Client: A tyrosine on a helix of my target, a bacterial RelE/ParE family toxin, sits among several side chains of my nanobody.

The target sequence: MKYQVILSKAIRRHLNRLPGNVRNIARQQIISLSEQPRPGNAKELEGHPEHYRMWIMGKFRLVWYISEDEQSVDILYVGPKSPELYAYLGLSRTESDSR

The starting nanobody: QVQLQESGGGLVQPGGSLRLSCAASGSIDDIVITGWYRQAPGKQRELVAAISLFRLLHYADSVKGRFTISRDNAKNTVYLQMNSLKPEDTAVYYCTAFDVEKLKVYWGQGTQVTVSS

Folding the sequences together gives this model.
Amino acid sequence: MKYQVILSKAIRRHLNRLPGNVRNIARQQIISLSEQPRPGNAKELEGHPEHYRMWIMGKFRLVWYISEDEQSVDILYVGPKSPELYAYLGLSRTESDSR
Amino acid sequence: QVQLQESGGGLVQPGGSLRLSCAASGSIDDIVITGWYRQAPGKQRELVAAISLFRLLHYADSVKGRFTISRDNAKNTVYLQMNSLKPEDTAVYYCTAFDVEKLKVYWGQGTQVTVSS
């Protein structure tokens, strides 16, 4: 059936502040994750099982976490590529740039 | 601005336990991930554990099964329960938080954990 998509107040607020075309595409992708939480253009983050990301319009990222036990998709980040987020998660710059 | 106040560090024997606490205050509405880093002398800092408002996100392989991160949302406090401590866990432990609006990681002042016989 469907995964429950979870967005915090902070993520909802940040999503609403994105440029309108990015925001609209991100909303469509987020809805689609409820049906398919691992779409073909998604990549799992190295060293972080069940953490996924995709590109939106070349410069923006959507990052989410899948809980199979709870059948949920938690939206963790939406916005421009953030070296600070990637450094915080321990991802290498080469790995994040290639993906 | 965000202030992160750590507590709970100290000296403990191998096999012992400690519980670290981190209270967050200030402009915390855009904090979406919190966690713990550590840095041993002469080494690079490493992410130990991370948690969102809703669930566990990550443990470093070296601490899985021994450390537990948890959160009390009513107190805006994150905890790190450290069991079965080893000398290799000796480090300064830093509370950290990621702000999704400012794209910034906040750091606490650090608390020393020393595991020694």

Consultant: That is the target's Tyr88, numbering each chain sequentially rather than by an antibody scheme. The binder's Ile33, Tyr37, Thr96, Phe98 and Val105 surround it. All structures and binding outcomes here come from computation, not measurement. Each candidate is compared with the parent, the best design so far.

Client: What does D30S do in CDR1?

Consultant: It is predicted to be tolerated. The binder's Asp30 forms a salt bridge with target Arg13, while serine only grazes Ala10 and Arg13. That bridge appears dispensable, but the parent stays.

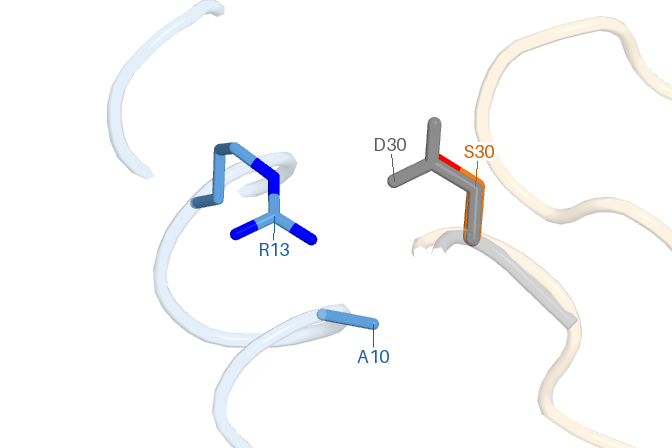
D30S beside target Ala10 and Arg13, with the old side chain gray, the new one orange and target residues blue. These views use one predicted model apiece and draw its polar contacts as dashes; the text counts only contacts that most of the models share.

Client: And G35P/T96Y?

Consultant: Predicted affinity decreases, with no reliable bound arrangement. In the parent, the Gly35 backbone and Thr96 both hydrogen-bond to target Tyr88. Proline lacks a backbone NH and tyrosine is bulky, so either could disrupt that site.

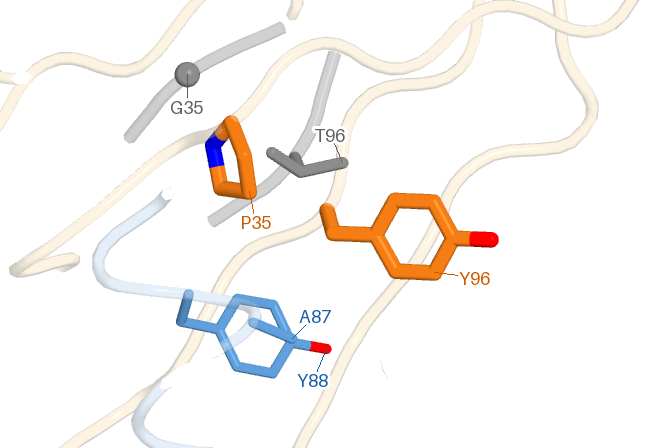
G35P/T96Y near target Ala87 and Tyr88.

Client: How about L57T/V105T?

Consultant: Predicted binding is much weaker, and the placement is uncertain. The binder's Leu57 lies against target Tyr65 and Leu76, and Val105 against Glu84 and Tyr88. Threonine makes both positions more polar, but their effects cannot be separated here.

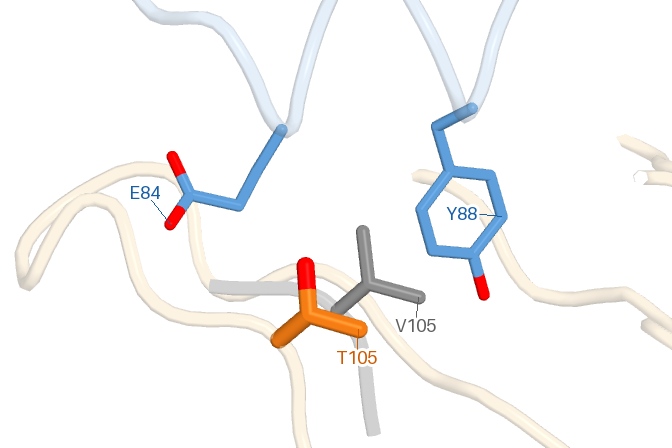
V105T with target Glu84 and Tyr88.

Client: What about D30L?

Consultant: This replacement is predicted to be damaging, leaving no dependable complex. Leucine cannot pair with target Arg13, but serine also gives up that bridge. The likelier problem is a larger, greasy group at a polar spot.

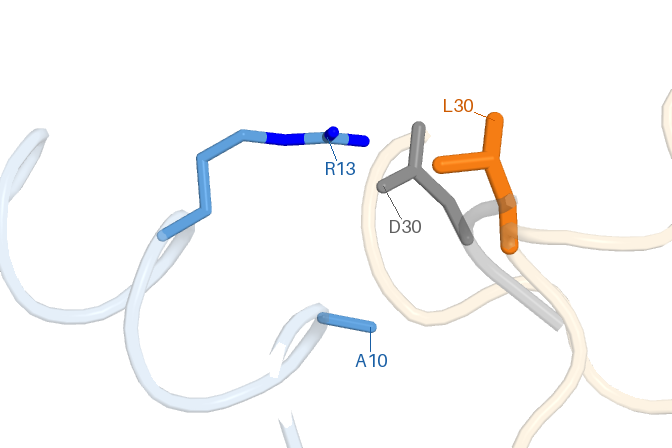
D30L next to target Ala10 and Arg13.

Client: Then F54V/R55N, in CDR2?

Consultant: Predicted affinity decreases sharply, and no binding mode is convincing. The parent's Phe54 covers target Ile6 and Ser8. Its Arg55 rests on Tyr65, hydrogen-bonds to Ser72 and forms salt bridges with Glu70 and Asp74. Asparagine lacks that reach and charge, though the smaller valine may also contribute.

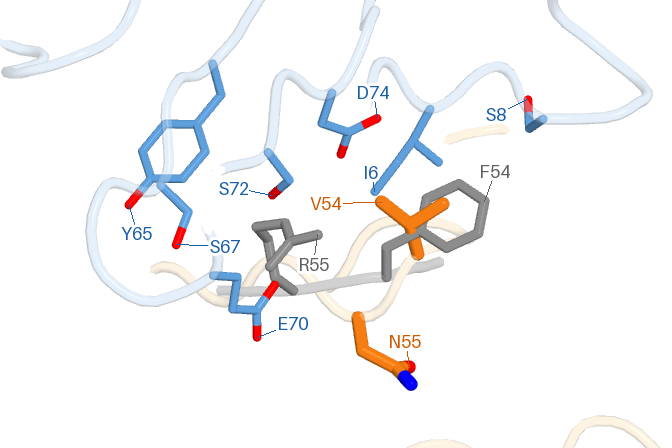
F54V/R55N among target Ile6, Ser8, Tyr65, Glu70, Ser72 and Asp74.

Client: How does V105A fare in CDR3?

Consultant: Predicted binding is essentially unchanged. Alanine keeps target Tyr88 but releases Glu84. The binder's Leu103 gains Ser82 while Phe98 loses Tyr77, suggesting that the loop adjusts. The parent remains.

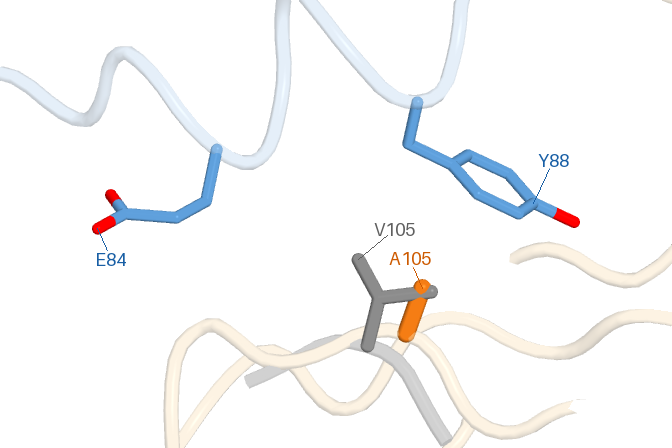
V105A beside target Glu84 and Tyr88.

Client: And V32Y/E101Q?

Consultant: Predicted binding is weaker, with no trustworthy placement. The binder's Val32 touches target Ile11, where tyrosine might crowd. Glu101 hydrogen-bonds to target His14 and pairs with Arg17, a salt bridge neutral glutamine cannot make. Either loss could matter.

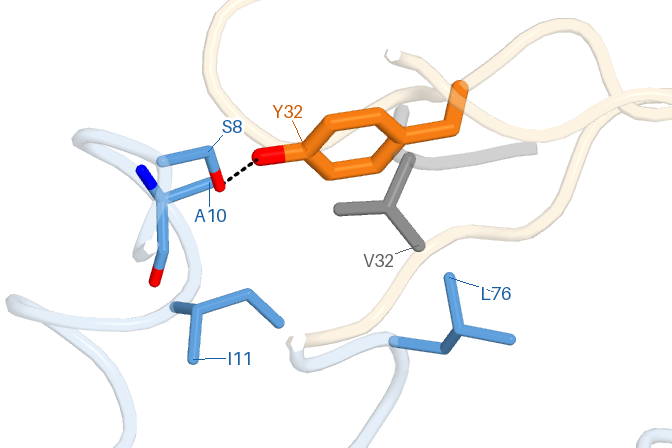
V32Y near target Ser8, Ala10, Ile11 and Leu76.

Client: What happens with V105I?

Consultant: It is predicted to be tolerated, without displacing the parent. Isoleucine meets target Glu84 and Tyr88 just as valine does, so this position seems forgiving about size.

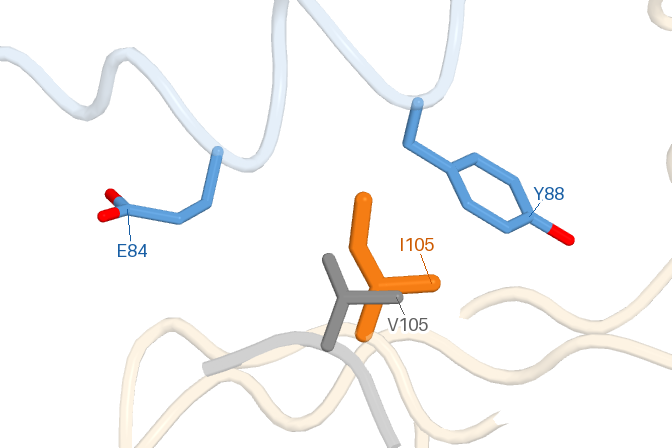
V105I with target Glu84 and Tyr88.

Client: How about L53R/V100G?

Consultant: The pair is predicted to be damaging, and the complex is unresolved. The parent's Leu53 only brushes target Ser8, while Val100 nestles against His14 and Tyr77. Glycine removes that side chain and may loosen CDR3, though the added charge could also hurt.

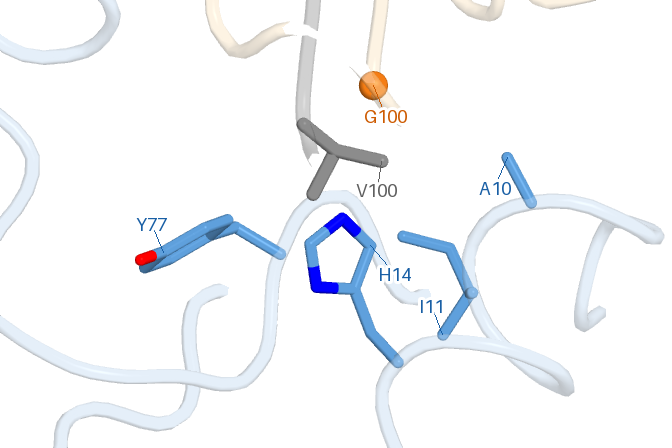
V100G facing target Ala10, Ile11, His14 and Tyr77.

Client: And L57S/L103I?

Consultant: Predicted affinity decreases, again without a reliable placement. Serine removes the bulk that the binder's Leu57 sets against target Tyr65 and Leu76, and isoleucine reshapes the side chain meeting Tyr77. Both candidates with a small polar residue at 57 fall behind, but neither isolates it.

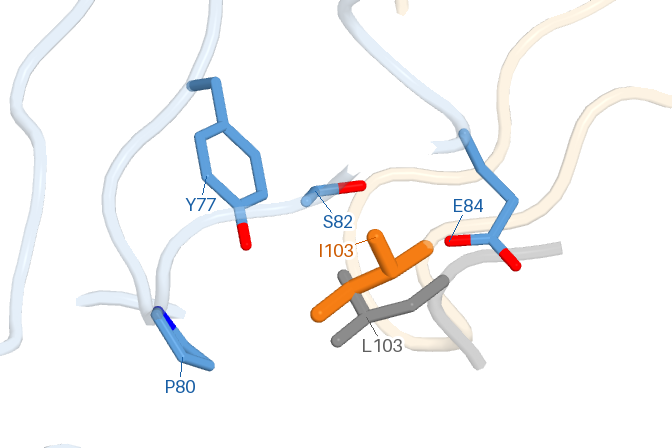
L103I near target Tyr77, Pro80, Ser82 and Glu84.

Client: What does L53I/F54L do?

Consultant: It is predicted to be advantageous and becomes the parent. Ile53 skims target Ser8 as leucine does. Leu54 keeps the Ile6 contact but not Ser8, and the binder's Ser52 gains a hydrogen bond to target Asp74. Perhaps the loop settles better against this strand, though neither replacement can take sole credit.

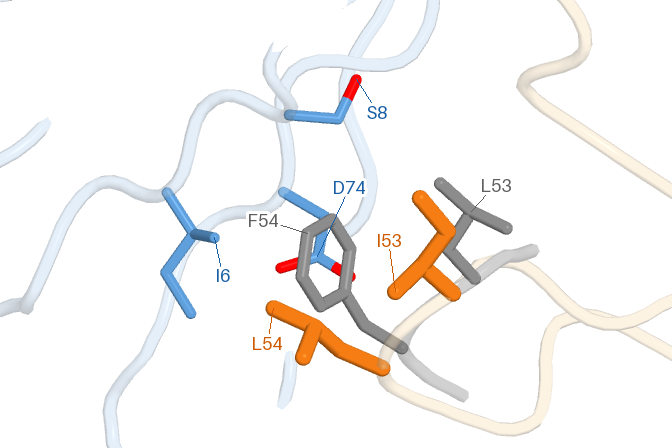
L53I/F54L beside target Ile6, Ser8 and Asp74.

Client: Then I33N/L103F?

Consultant: Predicted binding is far weaker, with no credible arrangement. The parent's Ile33 leans on target Tyr88, and Leu103 on Tyr77 and Ser82. Asparagine may be too polar beside the ring, or phenylalanine too large for its place.

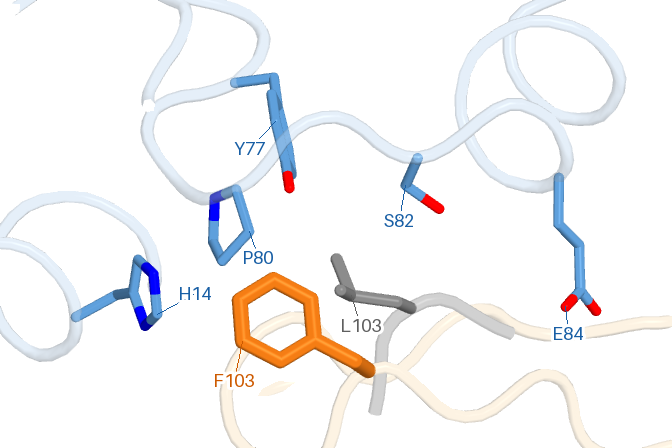
L103F among target His14, Tyr77, Pro80, Ser82 and Glu84.

Client: How does V100I/V105T fare?

Consultant: Predicted affinity increases greatly, making this the parent. Ile100 keeps target His14 and Tyr77 but leaves Ala10, and Thr105 only grazes Glu84 and Tyr88. The binder's Leu47 and Ala50 now meet Tyr88, and Ile53 meets Ser8, while Tyr37, Ser52 and Arg55 lose hydrogen bonds. Better overall packing is plausible, but the contacts do not explain so large a gain. Since V105T appears here too, Leu57's loss is the likelier problem in L57T/V105T.

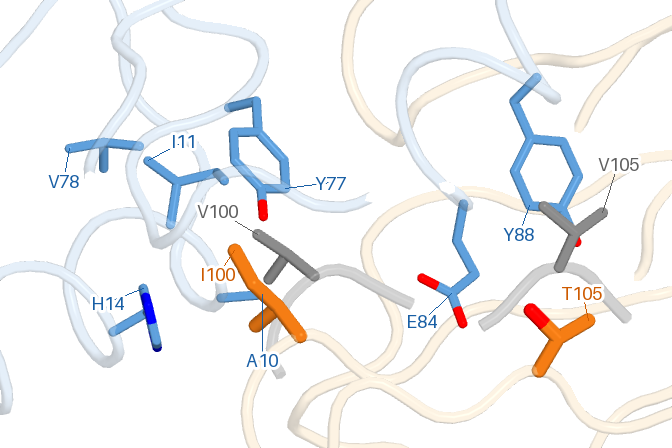
V100I/V105T with target Ala10, His14, Tyr77, Glu84 and Tyr88.

Client: What about L54H?

Consultant: It is predicted to be severely damaging. Leu54 now touches target Ile6, Ser8 and Asp74, and histidine keeps only Ile6 and Ser8. The binder's Leu57 gains Leu76, but Ile53 loses Ser8 and His58 loses its hydrogen bond to the Leu89 backbone. Because phenylalanine is accommodated here in the starting design, polarity seems a likelier cause than ring size.

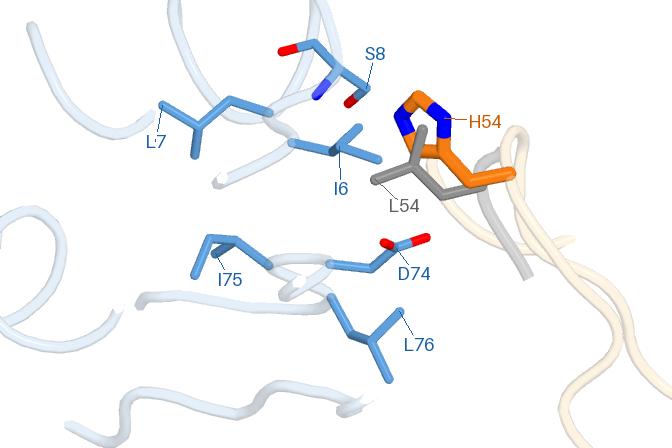
L54H near target Ile6, Leu7, Ser8 and Asp74.

Client: And L56P/L103I?

Consultant: Predicted binding is weaker. The binder's Leu56 brushes target His51, whereas proline makes no consistent contact, and Leu54 loses Ser8. Ile103 touches Pro80 just as leucine now does. Proline may distort CDR2, although L103I appears only in candidates that fall behind and cannot be cleared.

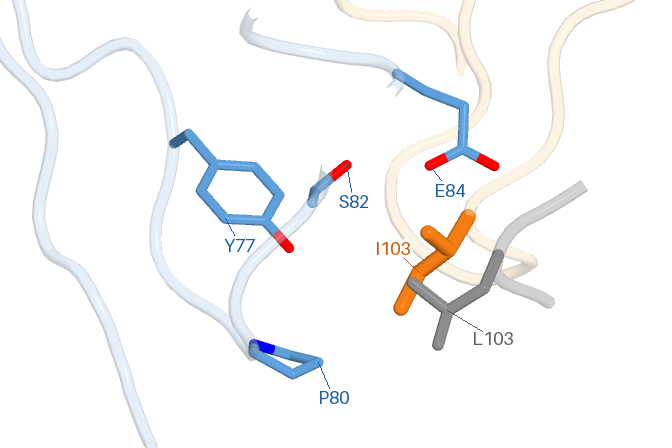
L103I beside target Tyr77, Pro80, Ser82 and Glu84.

Client: What does I33F do?

Consultant: Predicted affinity increases, and it becomes the parent. Isoleucine reaches only target Tyr88, while phenylalanine spans Tyr77, Leu85 and Tyr88. The binder's Ala97 backbone gains a hydrogen bond to Tyr88, though Tyr37 loses contact with it. The larger ring probably fills a hydrophobic space between the target's strand and helix.

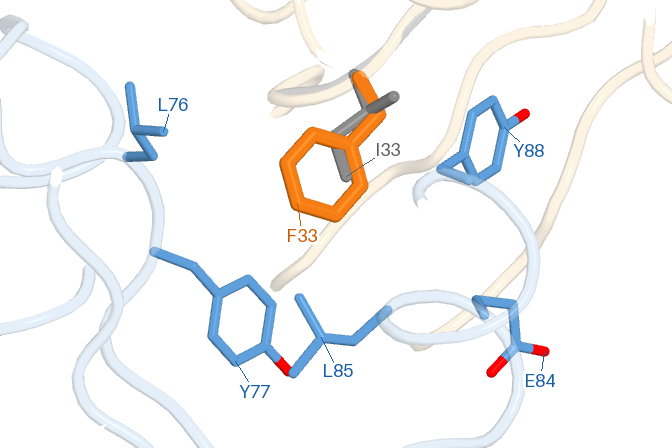
I33F among target Leu76, Tyr77, Glu84, Leu85 and Tyr88.

Client: How about F98N/I100N?

Consultant: Predicted binding is much weaker, and no placement is dependable. The parent's Phe98 lies against target Glu84 and Tyr88, and Ile100 against His14 and Tyr77. Asparagines probably cover these rings poorly and are costly to bury, though their individual effects are unknown.

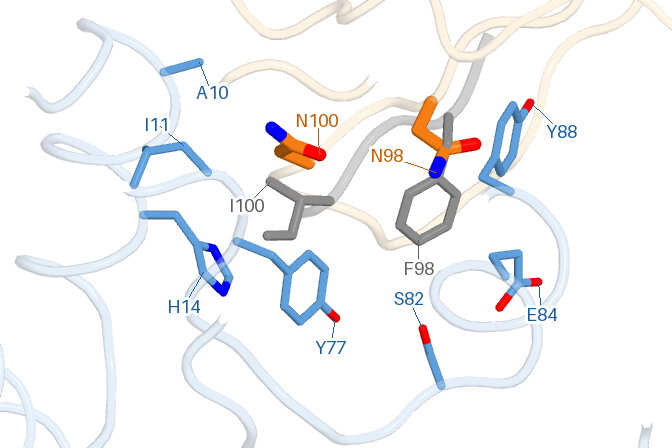
F98N/I100N laid onto the earlier design's pose, near target His14, Tyr77, Glu84 and Tyr88.

Client: Which design is best overall?

Consultant: The one carrying I33F/L53I/F54L/V100I/V105T. Its predicted binding is far stronger than the starting nanobody's, and its interface is modelled with confidence.

Its sequence: QVQLQESGGGLVQPGGSLRLSCAASGSIDDIVFTGWYRQAPGKQRELVAAISILRLLHYADSVKGRFTISRDNAKNTVYLQMNSLKPEDTAVYYCTAFDIEKLKTYWGQGTQVTVSS

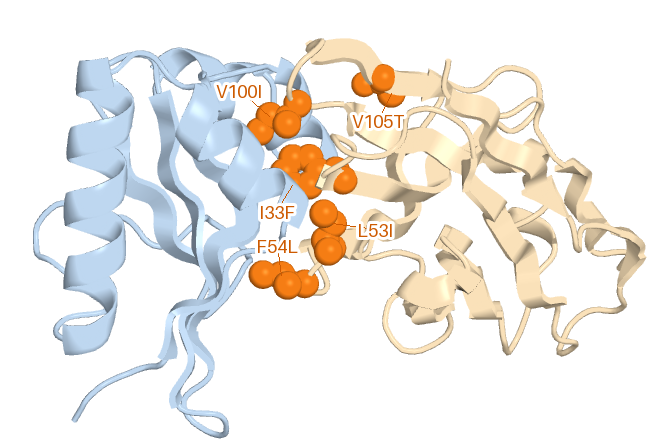
The whole final complex, with the target pale blue, the binder pale orange and side chains that differ from the start as orange spheres.

Client: What does this target want from a binder?

Consultant: The predictions favor hydrophobic cover over target Tyr77, Leu85 and Tyr88, supplied by the binder's Phe33, Phe98 and Ile100, with Thr96 and the Ala97 backbone hydrogen-bonding to Tyr88. In CDR2, they favor nonpolar Leu54 against target Ile6 and keeping Leu57, now beside Leu89. The best design also retains complementary charges, with binder Arg55 facing Glu70 and Asp74, and Glu101 facing Arg17, though neither is tested alone. Binder position 30 accepts aspartate or serine, and 105 accepts several small or branched side chains.

The clearest things to avoid are histidine at 54 and leucine at 30. Paired replacements also argue, less directly, against prolines at 35 or 56 and against small polar residues or glycine in place of the hydrophobic side chains at 33, 57, 98 and 100.